Student: The target is an SCP2 domain-containing protein from Agaricomycetes: MSDIKVEGFKSSETLAALATVFEAYSEDQKKAQIKKTNGIFELRVKNAEGKEAIWTIDMKTTGSVYKGGAKSKPNVTILLSDDTFQQLADGKLDGQKAFMTGKLKTKGNMMFATKLDGVLKATKTKAKL

The starting design is a 63-residue minibinder: SGRAFREVVRRARRLLREAKTPRNKYIAEKILISAEEVGDNPDEQAELVEIGRRFIRYALAHQ

Folding the sequences together gives this model.
């Protein structure tokens, strides 16, 4: 959790917040989220300077967020810019439109990419909510 | 239904053959890859039908 943030990536702040939300879940909440999502998302984010950083959201086994590539085969690897990630997180862009317009690319099951914006909204639902 | 799933796959294969842009070829390829990964899972097939129809419609509108 403490090593999730990476200078130069706005997305890393959102990912750190998401990690905190998941850590605060009860065991029942975590099991429900894993059952609902049932996927491992490997995120390859490129910032405005052209640097790349990698995070993993594991909503299949551990219910956690960590820096670096997936420890087991991900259901999807998603390639996108830092700005596109934040648009998804802010609710300004949905995952299906991001895929169709080329704002994100996928390796693996592209249907998981359409779930990314929903997973990121956990930071908003928990805060309210 | 299984019929709707097979129809989406057939439409994606046709889109792949007839695509005039890299974007449309990419969309078709990703639908087909996802269909293979879905296999016989009925819930995932239903999801692919919904999403695949939308993506194919978008691709055909932007040929």
């Amino acid at each position: 959790m403490s090593d999730i943030k990476v200078e130069g990536f706005k997305s890393s702040e959102t990912l750190a917040a998401l990690a905190t939300v998941f850590e605060a879940y009860s065991e029942d909440q975590k099991k429900a989220q894993i059952k609902k999502t049932n996927g491992i998302f490997e995120l390859r984010v490129k910032n405005a300077e052209g640097k790349e950083a990698i995070w993993t959201i594991d909503m299949k086994t551990t219910g956690s967020v960590y820096k670096g590539g997936a420890k087991s085969k991900p259901n999807v690897t998603i390639l996108l810019s830092d700005d596109t990630f934040q648009q998804l997180a802010d609710g300004k862009l949905d995952g299906q439109k991001a895929f169709m317009t080329g704002k994100l690319k996928t390796k693996g099951n592209m249907m998981f990419a359409t779930k990314l914006d929903g997973v990121l909204k956990a930071t908003k639902t928990k805060a309210k909510l | 239904s299984g019929r709707a799933f097979r129809e989406v796959v057939r439409r994606a294969r046709r889109l792949l053959r007839e695509a005039k842009t890299p974007r449309n070829k990419y969309i078709a390829e990703k639908i087909l890859i996802s269909a293979e990964e879905v296999g016989d899972n009925p819930d995932e097939q239903a999801e692919l039908v919904e999403i695949g129809r939308r993506f194919i419609r978008y691709a055909l509108a932007h040929q």

Where do the two meet?

Tutor: The structures and binding outcomes here all come from computational prediction, not measurement. The target offers a nonpolar patch made of F99, M100, M110 and M111, bordered by polar Q96 and a strand carrying K105 and T106. The binder's second helix meets it with Y26, K30, S34 and E37, and its third with E47, L48, I51, R54, F55 and Y58. Each variant is built on the best design so far, which we call the template, and compared with it.

Student: Were the binder to carry F55V and Y58H, how would it fare?

Tutor: Likely on par with the template, which stays. On the third helix, the smaller valine keeps the target's Q96 and M100 but loses F99 and M110, while histidine rests on M100 as tyrosine does. The binder's I27 now meets F99, perhaps compensating.

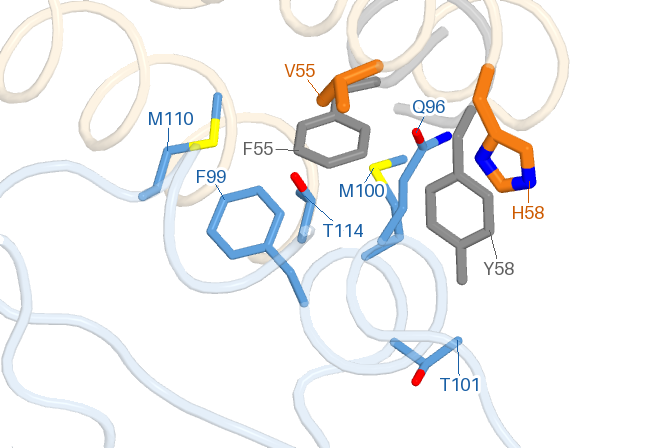
F55V and Y58H near target Q96, F99, M100 and M110, with old side chains gray, new ones orange and target residues blue. Here and below, any dashes link polar atoms that lie close in one sampled model; the text goes by what most predictions agree on, which may be fewer bonds.

Student: How does Y26H compare with the template?

Tutor: It probably underperforms. The tyrosine lies against the target's F99 and K105 and hydrogen-bonds to the backbone of T106. A smaller ring may cover that surface less well here, but the variant cannot be placed reliably enough to tell.

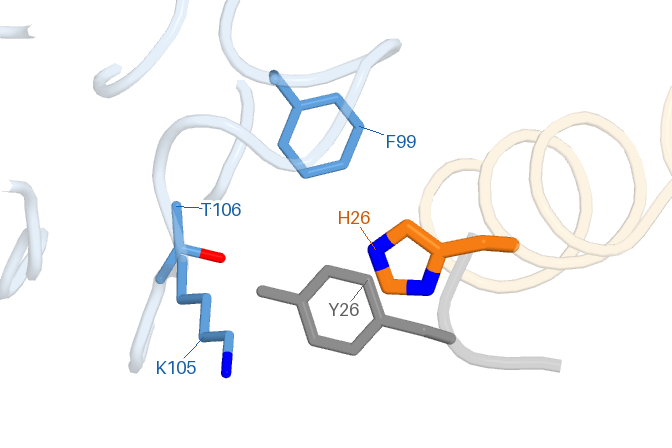
Y26H beside target F99, K105 and T106.

Student: Give me a call on E47M with F55L: keep, cut or indifferent?

Tutor: Cut; predicted binding worsens. In the template, E47 touches the target's M111, and the F55 ring spans Q96, F99, M100 and M110. Both replacements are nonpolar, yet no dependable arrangement emerges, and neither mutation can be singled out.

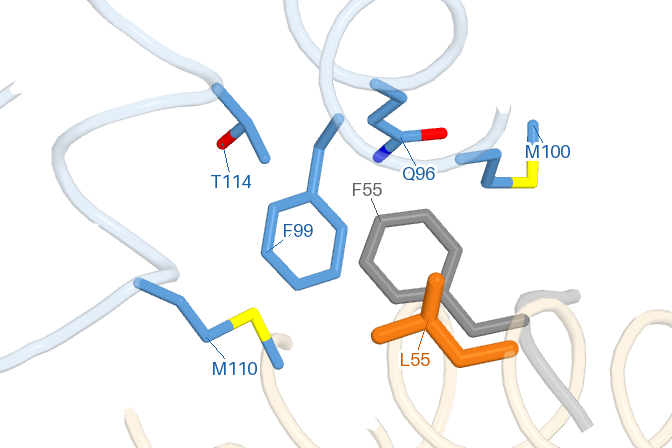
F55L among target Q96, F99, M100 and M110.

Student: Would Y58N hurt the binder's grip?

Tutor: No, binding is expected to hold steady. Asparagine still touches the target's M100, suggesting that the ring is dispensable. The binder's R23 gains a hydrogen bond to the M100 backbone, and its E37 a salt bridge to target K73, while its S34 stops leaning on M110. The template stays.

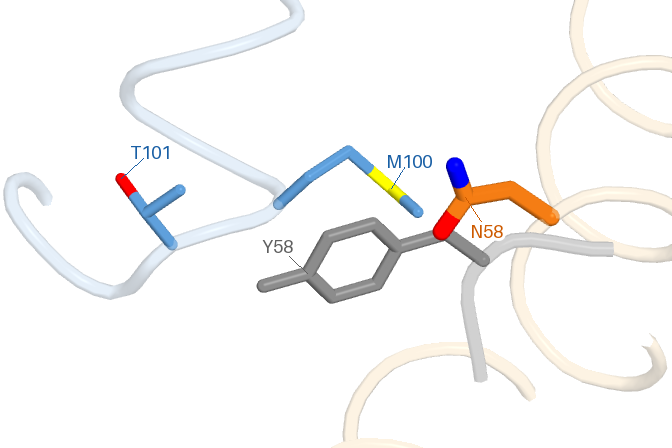
Y58N next to target M100 and T101.

Student: Is the version with E47T and Y58M a better binder?

Tutor: No, it is predicted to be poorer. The original residues touch the target's M111 and M100, respectively, and the new contacts are uncertain. Since position 58 tolerates asparagine, suspicion leans toward threonine, whose branched side chain suits helices poorly, but that is only an inference.

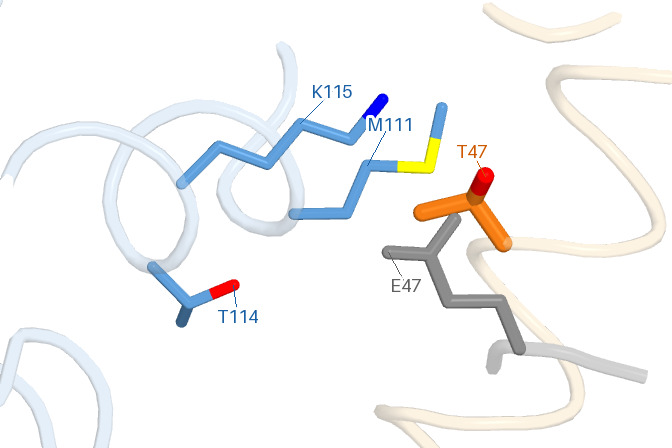
E47T near target M111, T114 and K115.

Student: Gain, loss or no change from Y26N with I27F?

Tutor: No predicted change, though the variant's placement is doubtful. The binder gives up a ring that meets the target's F99 and K105, and adds one where isoleucine only grazes F99 and M100. One might offset the other, but no reliable contacts show it. Neither is kept.

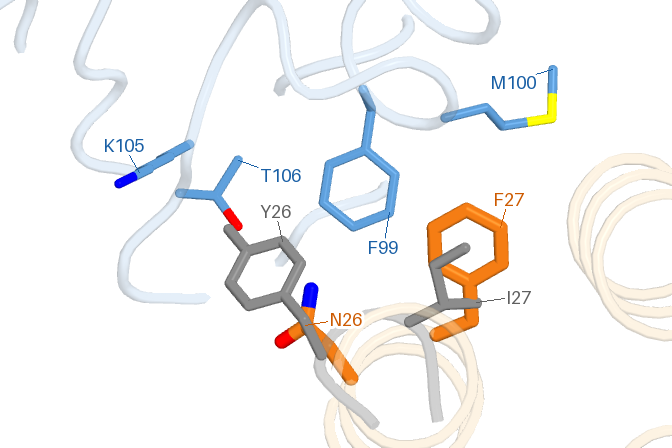
Y26N and I27F with target F99, M100, K105 and T106.

Student: How would a binder carrying E47Q and I51N fare?

Tutor: Likely worse than the template. The binder's I51 nestles against the target's M110, M111 and T114, with E47 also on M111. A polar asparagine plausibly suits those methionines poorly, although the mutations come together and the new geometry is unresolved.

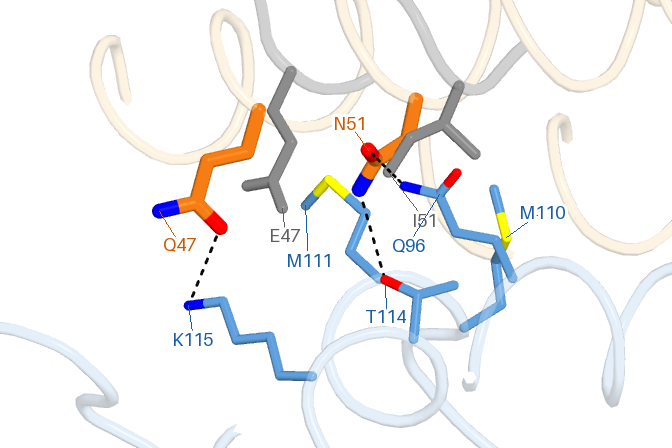
I51N and E47Q facing target M110, M111 and T114.

Student: How do you rate K30R with Y58Q?

Tutor: The pair probably underperforms the template. The binder's K30 runs along the target's F99 and M110 and hydrogen-bonds to the T106 backbone, while Y58 rests on M100. Arginine's broader tip may fit badly there, but there is no trustworthy structure to confirm it.

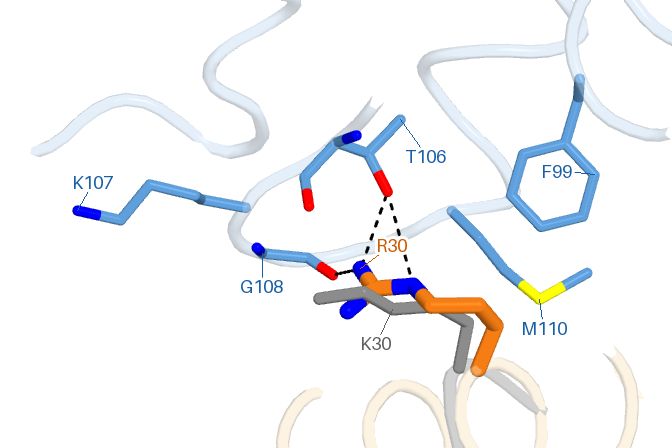
K30R beside target F99, T106, G108 and M110.

Student: Keep, cut or indifferent on K30V with F55N?

Tutor: Cut; modelled binding worsens. Both original side chains cover the target's F99 and M110, and valine cannot replace lysine's hydrogen bond to T106. Shortening both may leave that patch underfilled, though how this variant sits is unclear.

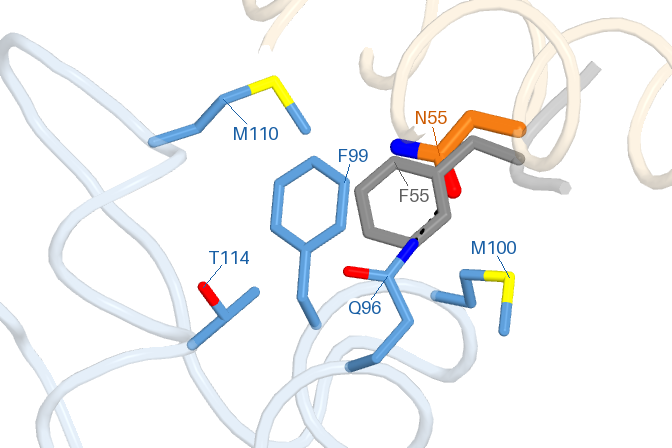
F55N with target Q96, F99, M100 and M110.

Student: Would E37T with F55P weaken the grip?

Tutor: No, predicted binding holds steady, and the template stays. Threonine only brushes the target's N109, which glutamate leans on. Proline keeps F99 and M100 but loses Q96 and M110. It usually strains a helix, but two new links may compensate: the binder's I51 backbone bonds to Q96, and its R54 forms a salt bridge with target D94.

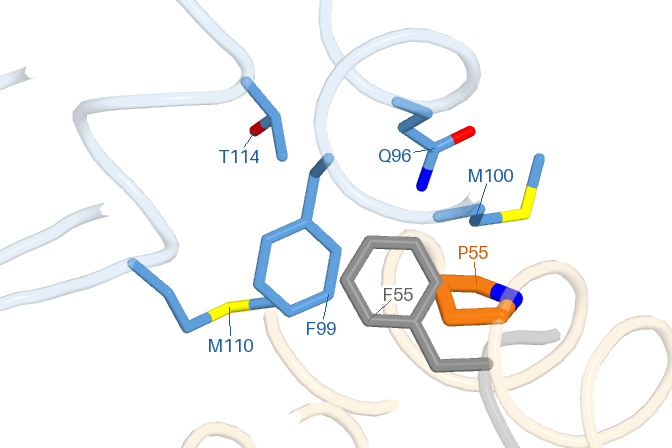
F55P near target Q96, F99, M100 and M110.

Student: Does F55N alone make a better binder?

Tutor: No, it is computed to be on par, so it is not kept. Asparagine loses the target's M110 but still touches F99 and M100, and hydrogen-bonds to Q96. This suggests that the earlier loss with K30V and F55N comes from K30V, alone or in combination.

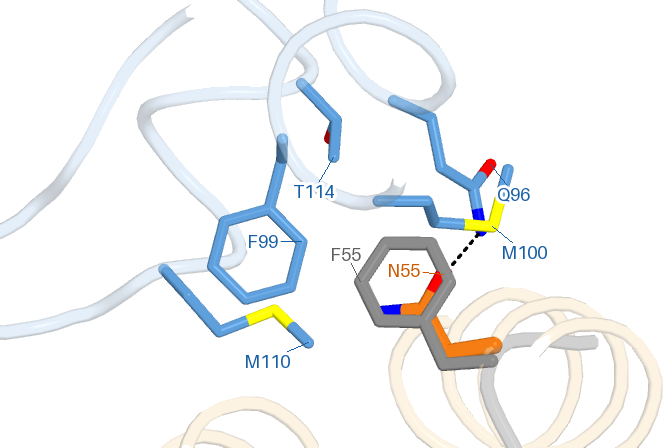
F55N among target Q96, F99, M100, M110 and T114.

Student: Gain, loss or no change from S34T?

Tutor: A large predicted gain, and this becomes the template. On the second helix, serine touches the target's M110 and hydrogen-bonds to its backbone. Threonine preserves that bond while settling against N109 and M111. Its extra methyl group probably fills space there without sacrificing the hydroxyl.

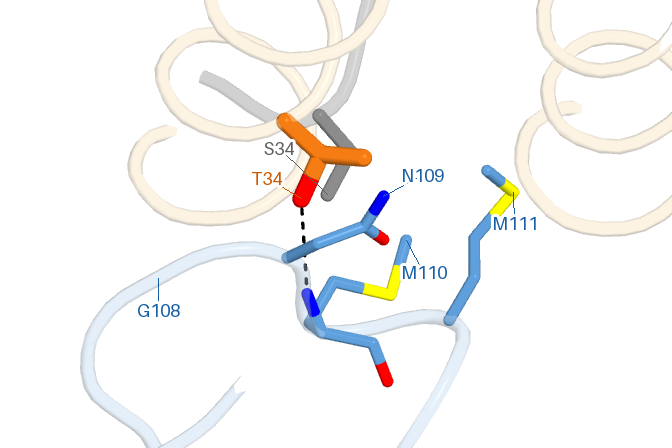
S34T beside target G108, N109, M110 and M111.

Student: Were that template to carry T34V and R54Q, how would it do?

Tutor: Likely worse. Valine resembles threonine in shape and touches the target's M110 and M111, but has no hydroxyl to bond to the M110 backbone. Glutamine retains arginine's hydrogen bond to Q96. The missing hydroxyl is therefore the likelier cause, though the binder's L48 and I51 also each lose a methionine contact.

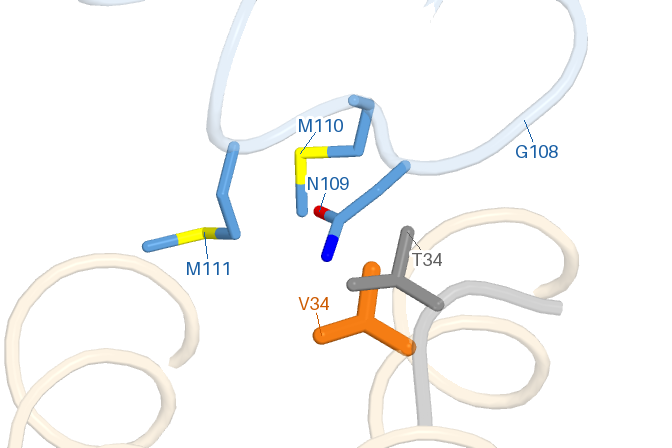
T34V next to target N109, M110 and M111.

Student: How does F55A measure up?

Tutor: It probably matches the template, which stays. Of the ring's partners on the target, alanine retains only M100. Meanwhile the binder's I51 gains a backbone hydrogen bond to Q96 and contact with T114, so a neighbor seems to take up the slack.

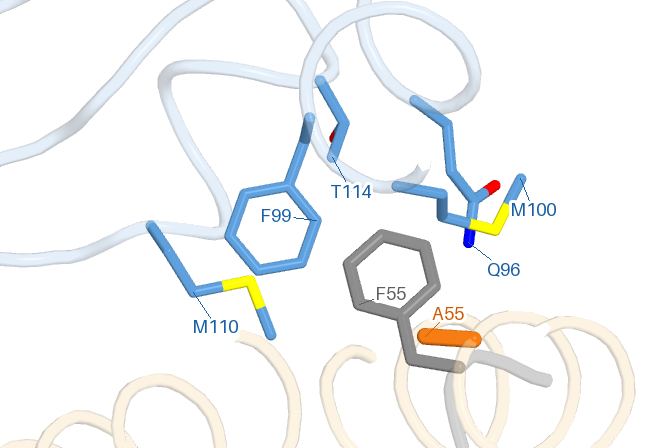
F55A facing target Q96, F99, M100 and T114.

Student: What is your call on R23N with F55S?

Tutor: Keep both; predicted binding improves greatly. Arginine hardly reaches the target's M100, whereas asparagine hydrogen-bonds to its backbone. Serine gives up F99 and M110 but stays on M100 and bonds to Q96. The binder's I27 also settles onto F99 and M100. Shorter side chains may permit a closer fit, but neither mutation can take sole credit for this new template.

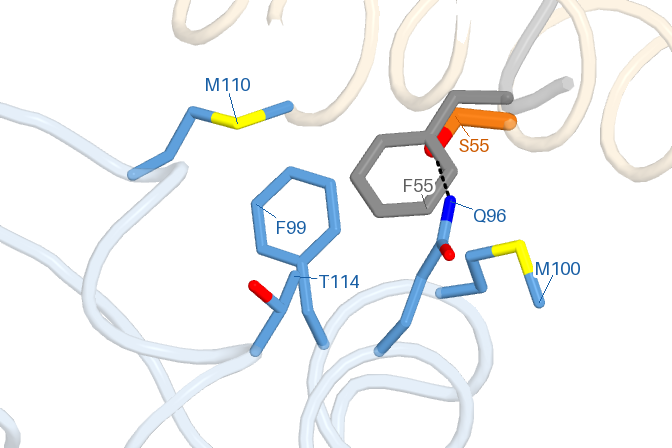
F55S with target Q96, F99, M100 and M110.

Student: Would Y26H with K30S hurt the grip?

Tutor: No, it is predicted to improve greatly, and both join the template. Histidine leaves the target's F99 but lies against K105 and T106, retaining the bond to the T106 backbone. Serine touches F99 and M110 as lysine does, and bonds to T106 itself instead of its backbone. The binder's I33 and T34 pick up G108 and N109. Since Y26H alone fares worse in the starting design, its effect seems to depend on its neighbors.

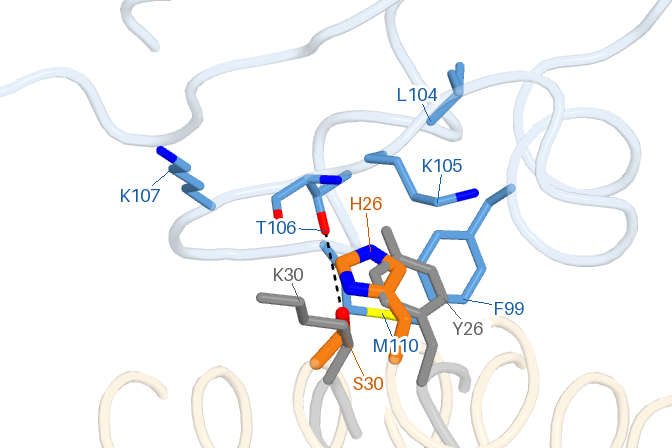
Y26H and K30S near target F99, K105, T106 and M110.

Student: Is the I31V version better than the template?

Tutor: No, they are predicted to be on par, and I31 stays. Either side chain only skims the target's M110, so removing a methyl group probably changes little at the interface.

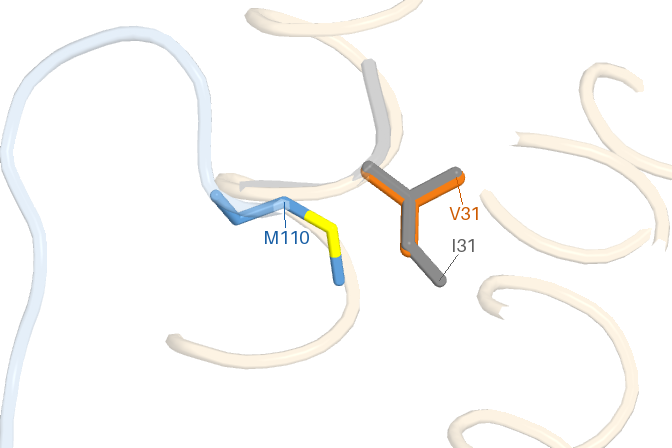
I31V beside target M110.

Student: Gain, loss or no change from R54E?

Tutor: No predicted change, so R54 stays. Arginine touches the target's Q96 and M100 and hydrogen-bonds to Q96. Glutamate keeps only M100, and the binder's S55 loses its bond to Q96 too. Those two bonds apparently add little here.

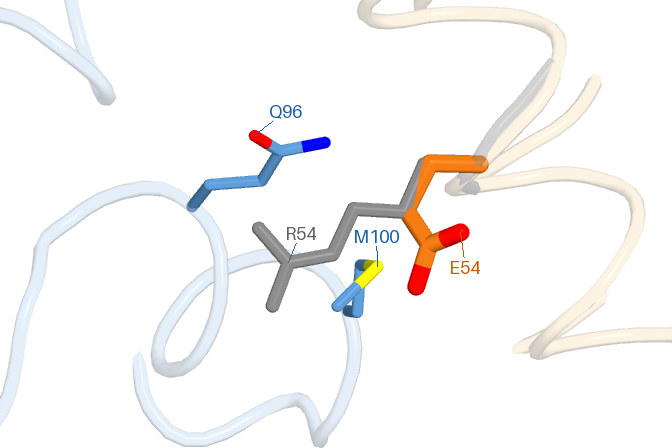
R54E next to target Q96 and M100.

Student: Which design comes out best overall?

Tutor: The one carrying R23N, Y26H, K30S, S34T and F55S. It is predicted to bind far better than the start, with a confidently modelled interface: SGRAFREVVRRARRLLREAKTPNNKHIAESILITAEEVGDNPDEQAELVEIGRRSIRYALAHQ

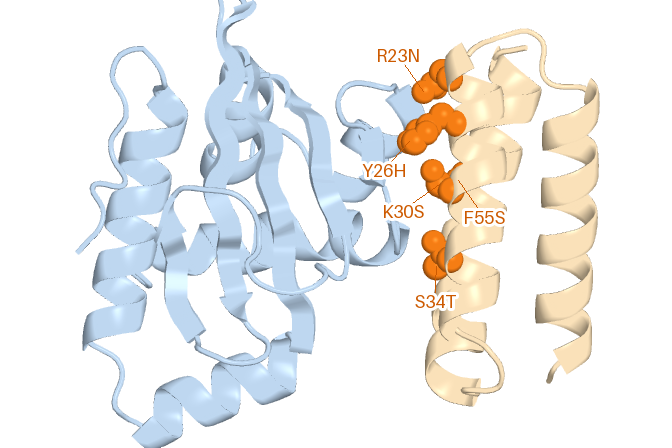
The whole final complex, with the target pale blue, the binder pale orange and side chains that differ from the start as orange spheres.

Student: So what does this target want from a binder?

Tutor: The predictions favor compact polar side chains along the second helix that hydrogen-bond around the nonpolar patch, often to the target's backbone. The clearest case is threonine at binder position 34, offering both a hydroxyl for the M110 backbone and a methyl for packing. The binder's N23 bonds to M100, and its H26 and S30 to T106, though their support comes from paired mutations.

The favored design also covers the patch itself with nonpolar side chains: binder I27 on target F99 and M100, L48 on M111, and I51 on M110 and M111. Binder position 55 needs no ring and accepts a range of smaller residues, with serine in the best design. Positions 31, 54 and 58 each tolerate the single mutation tried.

The predictions argue against losing the hydroxyl at 34, making 51 polar, replacing E47, or putting arginine or valine at 30, although each warning rests on double mutations. Histidine at 26 is disfavored on its own in the starting design, so it is best carried together with S30 and the other retained mutations.